The target was a CBS domain-containing protein from a Chloroflexota bacterium, and the sequence used may be only one domain of it.

Target sequence: MNAADLMSGEMAVVDVATSVADAAKLMQSQNTGCLVVVERGTLAGIITERDMVLGCLIDGHTSWQCQVYRHMTILNEAANPQTDIGDALLIMMDNEVSYLPVVHDNGSVLGLLYAEDLSRAIEQDDDPIAVMDGDLISI

The starting design was a minibinder of 64 residues, modelled as three helices joined by short loops.

Starting design: DEILEIFEEVMKYAKNPSLRRFFERFRERVKKNGNDPTIYVFIKILKILARKIRRRLRLRRRRQ

The predicted pose of the binder on its target:
Amino acid sequence: MNAADLMSGEMAVVDVATSVADAAKLMQSQNTGCLVVVERGTLAGIITERDMVLGCLIDGHTSWQCQVYRHMTILNEAANPQTDIGDALLIMMDNEVSYLPVVHDNGSVLGLLYAEDLSRAIEQDDDPIAVMDGDLISI
Amino acid sequence: DEILEIFEEVMKYAKNPSLRRFFERFRERVKKNGNDPTIYVFIKILKILARKIRRRLRLRRRRQ
Repeated sequence: MNAADLMSGEMAVVDVATSVADAAKLMQSQNTGCLVVVERGTLAGIITERDMVLGCLIDGHTSWQCQVYRHMTILNEAANPQTDIGDALLIMMDNEVSYLPVVHDNGSVLGLLYAEDLSRAIEQDDDPIAVMDGDLISI
Repeated sequence: DEILEIFEEVMKYAKNPSLRRFFERFRERVKKNGNDPTIYVFIKILKILARKIRRRLRLRRRRQ
């Protein structure tokens, strides 16, 4: 089971210089708490509602004057489509996040993988062989 | 305690090497009781796997 099998291609993307106010508006309009941050079309980081609360609002910054790059999480590693799901989970755990961007070799962002997507896929699996036999678990 | 028992059960059947490495690292994080807010979602994954394993084992017995 690889990152491509579970990732969502539906993700909201912003530029590093986007204001926190505009990022919050995008989160609201897209009904998401998580945005992919790019610089020149390549992955720069991830920003969440929690990052904005803990970084910008607690520090007393105005949301119009604060940019997402100041508070985004910078990951040292991203997944590619062929990254094994166990390795993707390791990266998430080591960075204390529950999400992982999936990138093309050219640096463009293909999707966003959530740890909860795995839990839903396992719970809703109508084909236990794809999940249980030989891919993750063997009985 | 309960989580570690579920961990041992899942590890009996986990064959994927990267998944095994993930759960071994997870076990270390649970023992340290760190302030990692993401640990809850990994606990959820572990419990779902254990439930699926238990169901599959019951189905094997019925066919025998």

Every structure described here was modelled, and every effect on binding comes from a computed interface score, not from an experiment.

In the starting model, the end of the binder's first helix and the loop after it ran beside the target's tail: the backbones of Tyr13 and Lys15 hydrogen-bonded with those of target Ser138 and Leu136. The second helix lay along target residues 86 to 94, with Phe22 and Phe26 on greasy side chains while Arg21 and Arg25 paired with Asp87 and Asp94. The third helix crossed target residues 115 to 123 and reached the tail again, using Ile45, Ile48, Leu49 and Ile53 for greasy contact and Arg51 and Lys52 near Glu123. The site was thus a greasy strip with acidic residues around it. Each candidate below was built on the working design, the best found up to that point.

The first candidate carried the mutation Ala14 to Asn, in the loop after the first helix. Ala14 made only slight contact with target Leu136 and Ile137. The mutation is predicted to be strongly deleterious, and the working design was kept. The model gave no trustworthy placement for the binder, so no new contacts can be described. A likely reason is that a larger, polar side chain suits this greasy spot poorly.

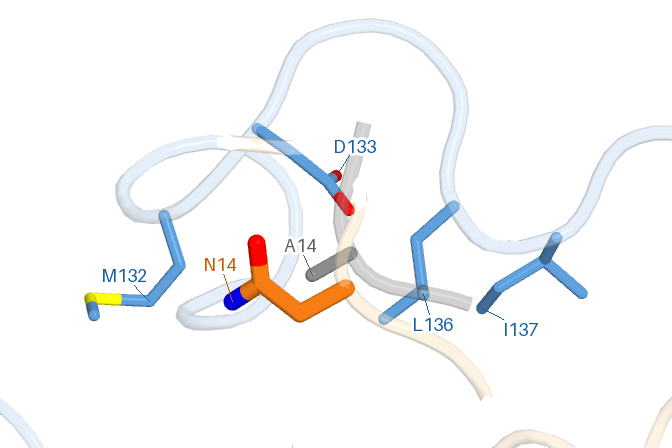
Close-up of Ala14 to Asn, with the old side chain in gray, the new one in orange, and target residues Met132, Asp133, Leu136 and Ile137 in blue. The close-ups each come from a single predicted structure, whose polar contacts are dashed; some don't hold up in repeat predictions, and the text doesn't count them.

The next candidate combined two mutations, Phe26 to Arg in the second helix and Leu49 to Phe in the third. Phe26 had packed against target Met93, and Leu49 against Ile122 and Ile137. The pair scores far below the working design, which stayed in place. Again the binder could not be placed with confidence. Putting a charge where an aromatic ring had met Met93 may have hurt, but the two mutations were not separated here.

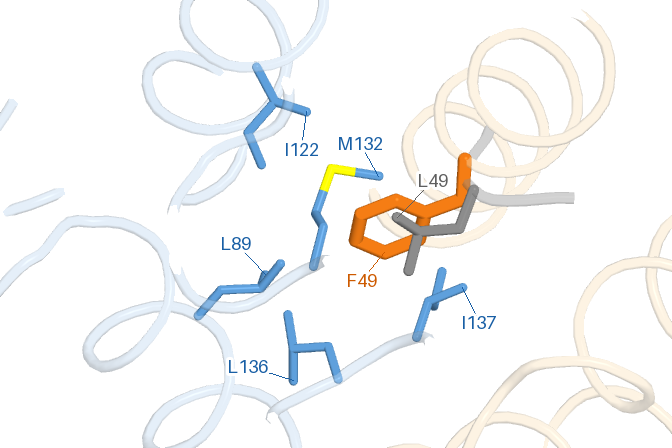
Close-up of Leu49 to Phe, with target residues Leu89, Ile122, Met132, Leu136 and Ile137.

Lys12 to Arg came next, in the first helix. Lys12 had no lasting contact with the target. The mutation is predicted to be neutral, and it was not carried forward. Arg12 made no lasting contact either, and the positive charge was unchanged, which fits the small effect. Elsewhere, the side chain of Lys52 gained a hydrogen bond to the backbone of target Asp125.

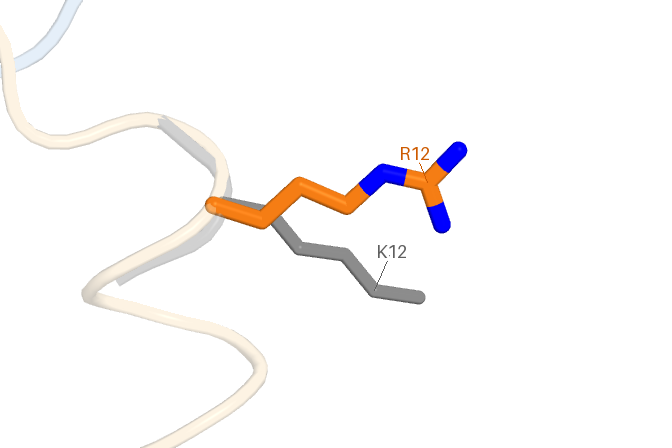
Close-up of Lys12 to Arg, where no target residue is close enough to be drawn.

Another candidate paired Ser18 to Asn with Arg25 to His, both in the second helix. Ser18 had hydrogen-bonded to target Asp84 and rested on Gly86 and Asp87; Arg25 had packed on Leu90 and Met93 and formed a salt bridge with Asp94. By the score the candidate is far inferior, so the working design did not change. No reliable pose emerged. Histidine is a weaker partner than arginine for an acidic residue, which may have contributed, though the share of each mutation is unknown.

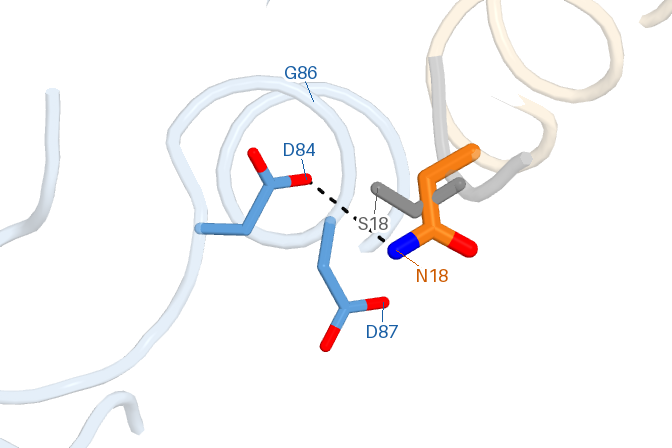
Close-up of Ser18 to Asn, with target residues Asp84, Gly86 and Asp87.

Ile53 to Val trimmed a side chain in the third helix that had packed on target Ile137 and Ile139. Predicted affinity is much lower, and isoleucine was retained. Val53 still touched both residues, while Tyr13 lost its packing on Ser138. The smaller side chain may fill the greasy contact less well, but the listed contacts do not account for so large a drop.

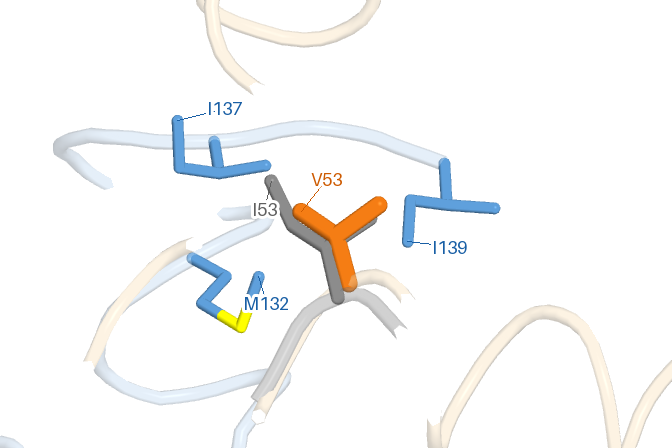
Close-up of Ile53 to Val, with target residues Met132, Ile137 and Ile139.

Two mutations in the second helix were then tried together, Leu19 to Met and Arg25 to Met. Leu19 had packed on target Leu136, while Arg25 joined greasy contact with Leu90 and Met93 to its salt bridge with Asp94. The candidate is a far poorer predicted binder, and neither mutation was kept. The model could not settle on a placement. Methionine at position 25 cannot pair with Asp94, a plausible part of the loss, but this pair does not show which mutation mattered more.

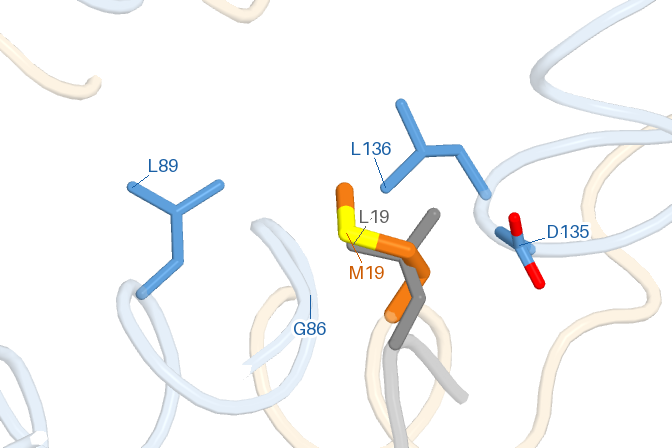
Close-up of Leu19 to Met, with target residues Gly86, Leu89, Asp135 and Leu136.

Asn16 to Glu, in the loop, was combined with Arg29 to Lys, in the second helix. Asn16 had hydrogen-bonded to target Asp84 and to the backbone of Asp135, and packed on Leu136; Arg29 had packed on Met93 and hydrogen-bonded to its backbone. The combination is predicted to be strongly deleterious, leaving the working design as it was. Glu16 now sat near Asp84, negative beside negative, and the backbone hydrogen bonds of Tyr13 and Lys15 were gone. Lys29 kept Met93 and gained a salt bridge with Glu96. Charge repulsion at position 16 is the likelier culprit, though the pair leaves this unproven.

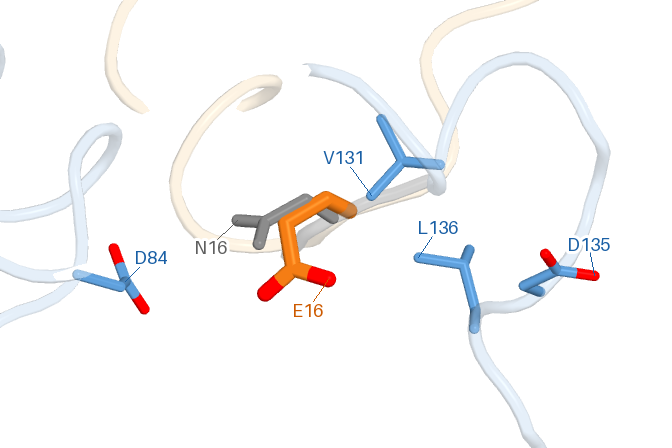
Close-up of Asn16 to Glu, with target residues Asp84, Val131, Asp135 and Leu136.

Leu57 to Gln altered a residue near the end of the third helix that only grazed target Ile139. This candidate scores below the working design, a plain loss though not among the largest, and leucine stayed. Gln57 had no lasting contact with the target, and the backbone hydrogen bond between Lys15 and Leu136 disappeared. A polar side chain probably offers less to Ile139 than a greasy one.

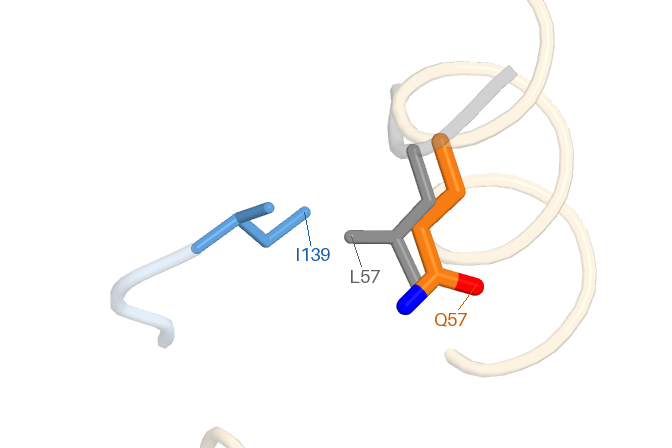
Close-up of Leu57 to Gln, with target residue Ile139.

Position 14 was revisited with Ala14 to Arg, replacing the same small side chain beside target Leu136 and Ile137. Predicted affinity is far lower, and alanine remained. Here too the model gave no dependable pose. Arginine, like asparagine before it, is larger and more polar than alanine, so the same inference holds: this spot seems to want something small and nonpolar.

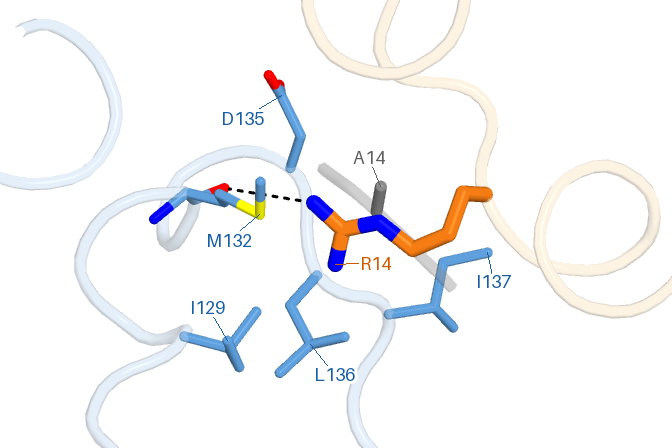
Close-up of Ala14 to Arg, with target residues Ile129, Met132, Asp135, Leu136 and Ile137.

A further candidate joined Asp36 to Thr, in the loop before the third helix, to Arg56 to Ala, within that helix. Asp36 had sat against target Glu96, two like charges side by side; Arg56 had formed a salt bridge with Asp133 and packed on Ile139. The candidate is a better predicted binder, and both mutations were carried forward into a new working design. Thr36 made no lasting contact, while Ala56 still packed on Ile139 without the salt bridge. Relief of the repulsion at Glu96 is a reasonable explanation, but the two mutations were never tested apart.

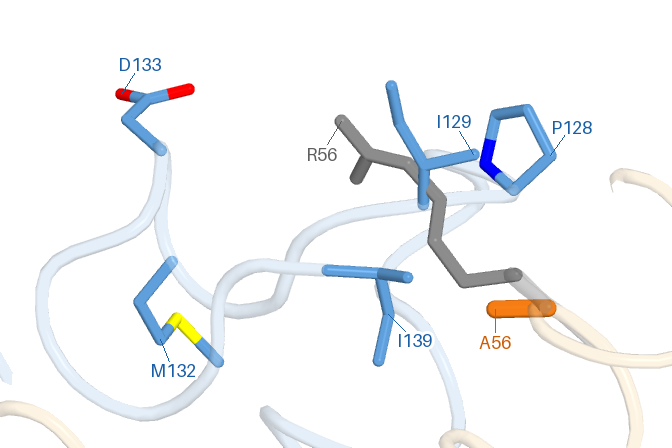
Close-up of Arg56 to Ala, with target residues Pro128, Ile129, Met132, Asp133 and Ile139.

Phe22 to Trp enlarged an aromatic side chain in the second helix, one that packed on target Gly86, Leu89, Leu90 and Met93. The mutation scores far below the working design, so phenylalanine was kept. Trp22 held on to Met93 and hydrogen-bonded to its backbone, but its other three contacts were lost, as were the hydrogen bonds from Asn16 and Ser18 to Asp84. The bulkier ring system probably did not fit the space that phenylalanine had filled.

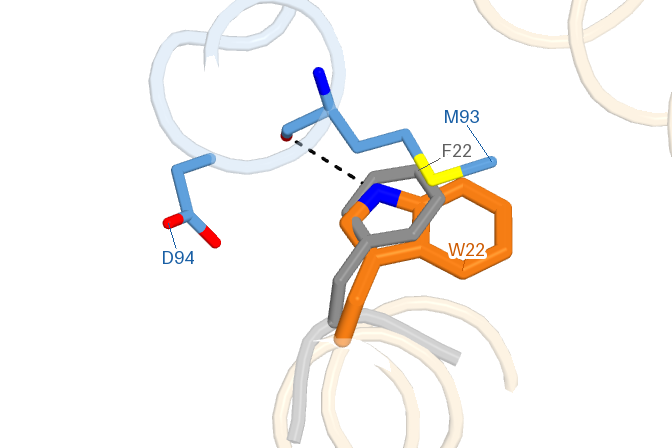
Close-up of Phe22 to Trp, with the old binder laid onto the new pose and target residues Met93 and Asp94.

Ile45 to Gln and Lys52 to Glu, both in the third helix, were tried as a pair. Ile45 had packed on target Leu118; Lys52 had packed on Ile122, Glu123 and Val131 and hydrogen-bonded to the backbones of Ile122 and Asp125. By the score the pair is far inferior, and neither mutation was retained. The binder shifted on the target. Gln45 touched Glu116 and Leu118 and hydrogen-bonded to Ser119, but Glu52 had no lasting contact. A negative charge near Glu123 and Asp125 is an obvious suspect, although the effects cannot be divided.

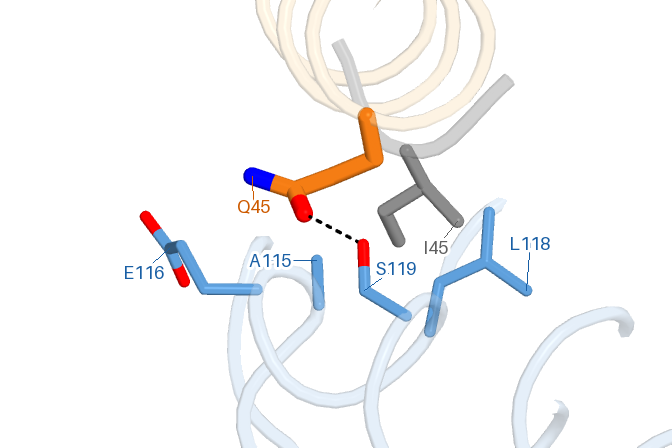
Close-up of Ile45 to Gln, with the old binder laid onto the new pose and target residues Ala115, Glu116, Leu118 and Ser119.

Phe42 to Tyr added a hydroxyl group to a ring in the third helix that packed on target Met92 and Met93. The mutation is predicted to be strongly deleterious, and the working design was unchanged. Tyr42 kept Met93 and hydrogen-bonded to its backbone, but lost Met92. The added polarity may be costly in such a greasy setting, and the new hydrogen bond did not make up for it in the prediction.

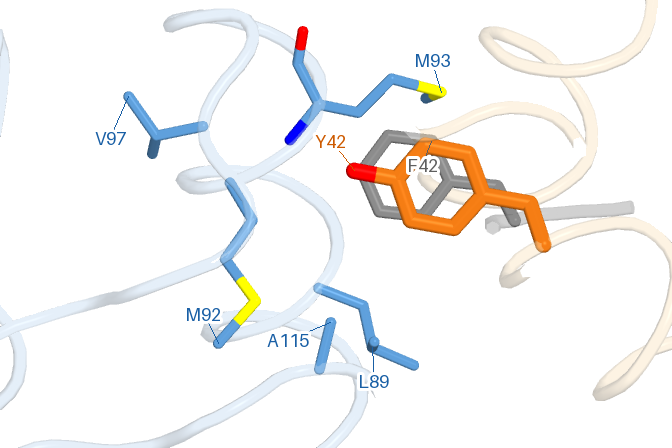
Close-up of Phe42 to Tyr, with target residues Leu89, Met92, Met93, Val97 and Ala115.

Phe22 to Ile returned to the second helix, replacing the ring over Gly86, Leu89, Leu90 and Met93 with a smaller, branched side chain. It is a far poorer predicted binder, and phenylalanine held its place. No believable pose resulted. With tryptophan too large and isoleucine smaller and without a ring, the size and shape of phenylalanine appear to suit this patch.

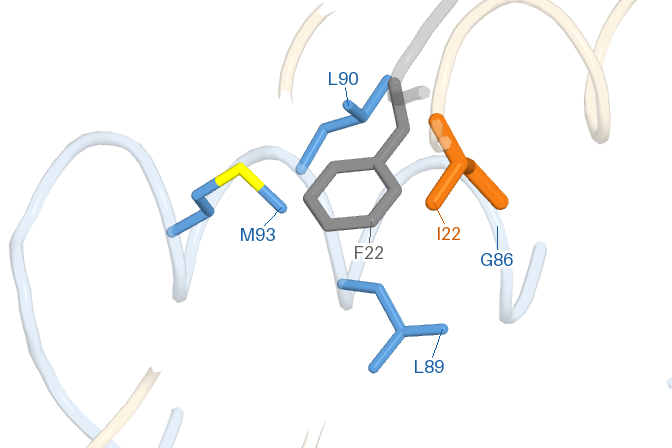
Close-up of Phe22 to Ile, with target residues Gly86, Leu89, Leu90 and Met93.

Leu49 to Val shortened a third-helix side chain that packed on target Ile122 and Ile137. Predicted affinity is much lower, and leucine stayed. Val49 touched Met132 instead and lost both earlier partners; the hydrogen bond from Asn16 to Asp84 also went. The smaller side chain probably covers too little greasy surface here.

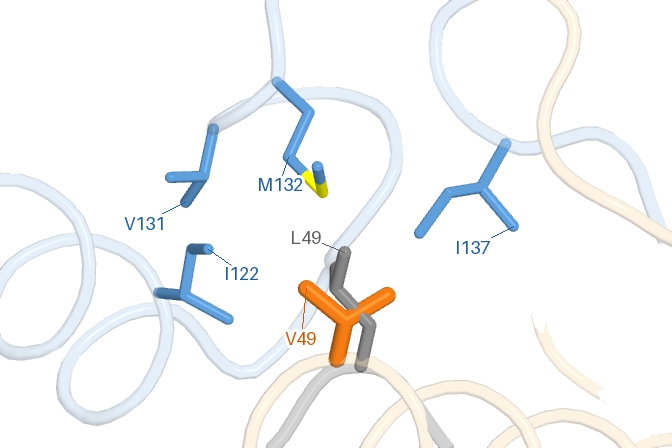
Close-up of Leu49 to Val, with target residues Ile122, Val131, Met132 and Ile137.

Phe26 to Leu, in the second helix, was combined with Arg60 to Leu, near the end of the third. Phe26 had packed on target Met93 and Arg60 on Ile139. Together they are predicted to be neutral, and the working design was retained. Leu26 still packed on Met93, while Leu60 moved its contact to Met132. One greasy side chain had replaced another at position 26, but a net result near zero could hide two opposing effects.

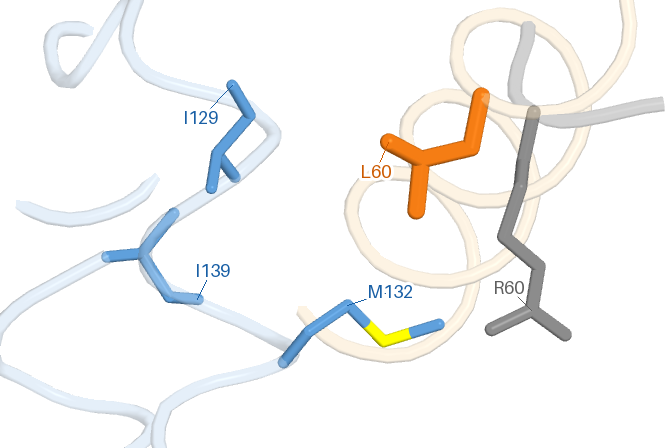
Close-up of Arg60 to Leu, with target residues Ile129, Met132 and Ile139.

Phe26 to Leu was also tried alone, again replacing the ring that packed on target Met93. The candidate is superior by the score, and Leu26 was carried forward in a new working design. The Met93 contact survived. Ser18 and Thr38 gained hydrogen bonds to the backbones of Asp87 and Glu96, while the salt bridge between Arg29 and Asp94 was lost. Leucine seems to be greasy enough here without the ring. Set beside the previous candidate, this result suggests that Arg60 to Leu had cancelled the gain.

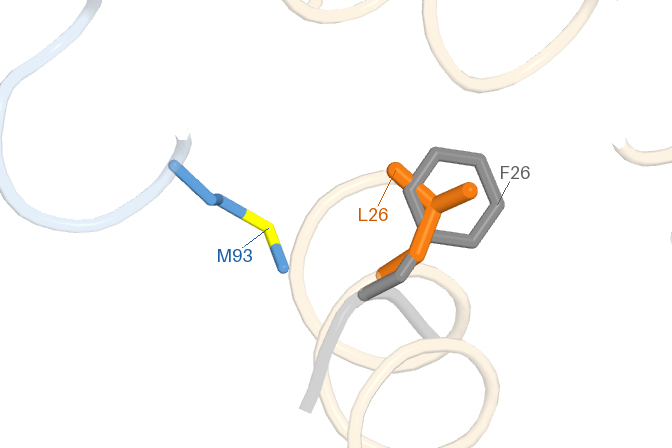
Close-up of Phe26 to Leu, with target residue Met93.

Lys12 to Arg reappeared, now with Leu49 to Ile in the third helix. Lys12 still had no lasting contact, and Leu49 packed on target Ile122. The pair is predicted to be neutral, and neither mutation was adopted. Ile49 packed on both Ile122 and Ile137, and Arg12 touched nothing lasting. Isoleucine matches leucine in size and greasiness, which may be why it was tolerated where valine was not.

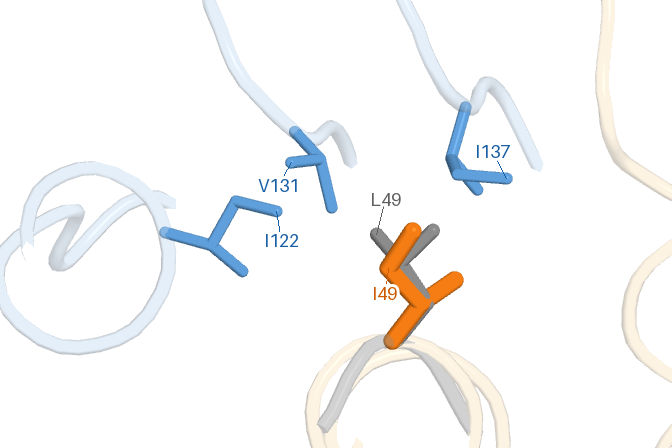
Close-up of Leu49 to Ile, with target residues Ile122, Val131 and Ile137.

Leu19 to Gln put a polar side chain in the second helix where leucine had packed on target Leu136. The mutation scores far below the working design, and leucine was kept. The binder again had no trustworthy placement. Exchanging a greasy contact for a polar amide is the probable cause, and this time no second mutation clouds the reading.

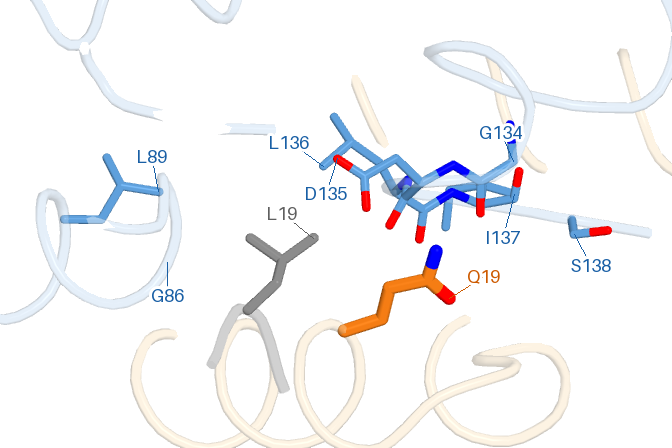
Close-up of Leu19 to Gln, with the variant laid onto the working design's pose and target residues Gly86, Leu89, Gly134, Asp135, Leu136, Ile137 and Ser138.

The overall best was therefore the working design carrying Asp36 to Thr, Arg56 to Ala and Phe26 to Leu. It scores far above the starting design, and its modelled interface is confident, though whether it binds in reality is unknown.

Final design: DEILEIFEEVMKYAKNPSLRRFFERLRERVKKNGNTPTIYVFIKILKILARKIRRALRLRRRRQ

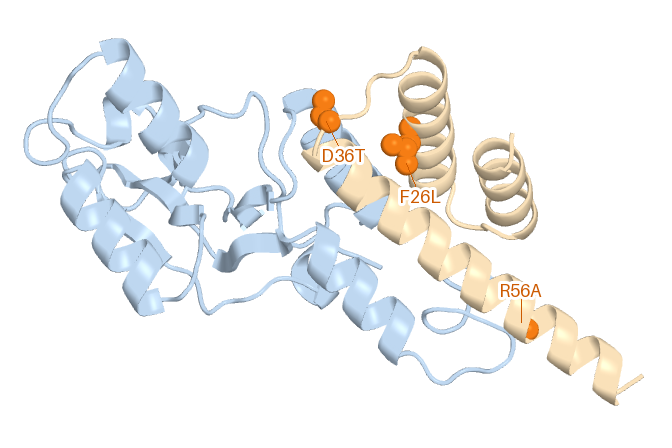
The whole final complex, with the target in pale blue, the binder in pale orange, and the side chains that differ from the start as orange spheres.

Taken together, the predictions favor a binder that lays a well-fitted greasy face on this target and keeps positive charge at its rim. In the second helix, position 22 favors phenylalanine over both a larger and a smaller side chain, against target Leu89, Leu90 and Met93. Position 26 favors leucine on Met93, and position 19 favors leucine on Leu136. In the third helix, position 42 favors phenylalanine without a hydroxyl, position 49 accepts leucine or isoleucine but not valine, position 53 favors isoleucine, and position 57 favors leucine over glutamine. Position 14, in the loop, favors a small alanine.

Around that face the target is acidic. Arg21, Arg25, Arg29, Arg51 and Lys52 are modelled beside Asp87, Asp94, Glu96, Glu123 and Asp125, which makes positive side chains the sensible choice there. The evidence from mutations at positions 25, 29 and 52 is only suggestive, because each was changed along with another residue. Negative charge near Asp84, Glu96 or Glu123 is best avoided, with the same reservation for positions 16, 36 and 52. Not every salt bridge appears essential: the one between Arg56 and Asp133 was given up in a candidate that improved. Position 12, which has no lasting contact with the target, appears free to be lysine or arginine.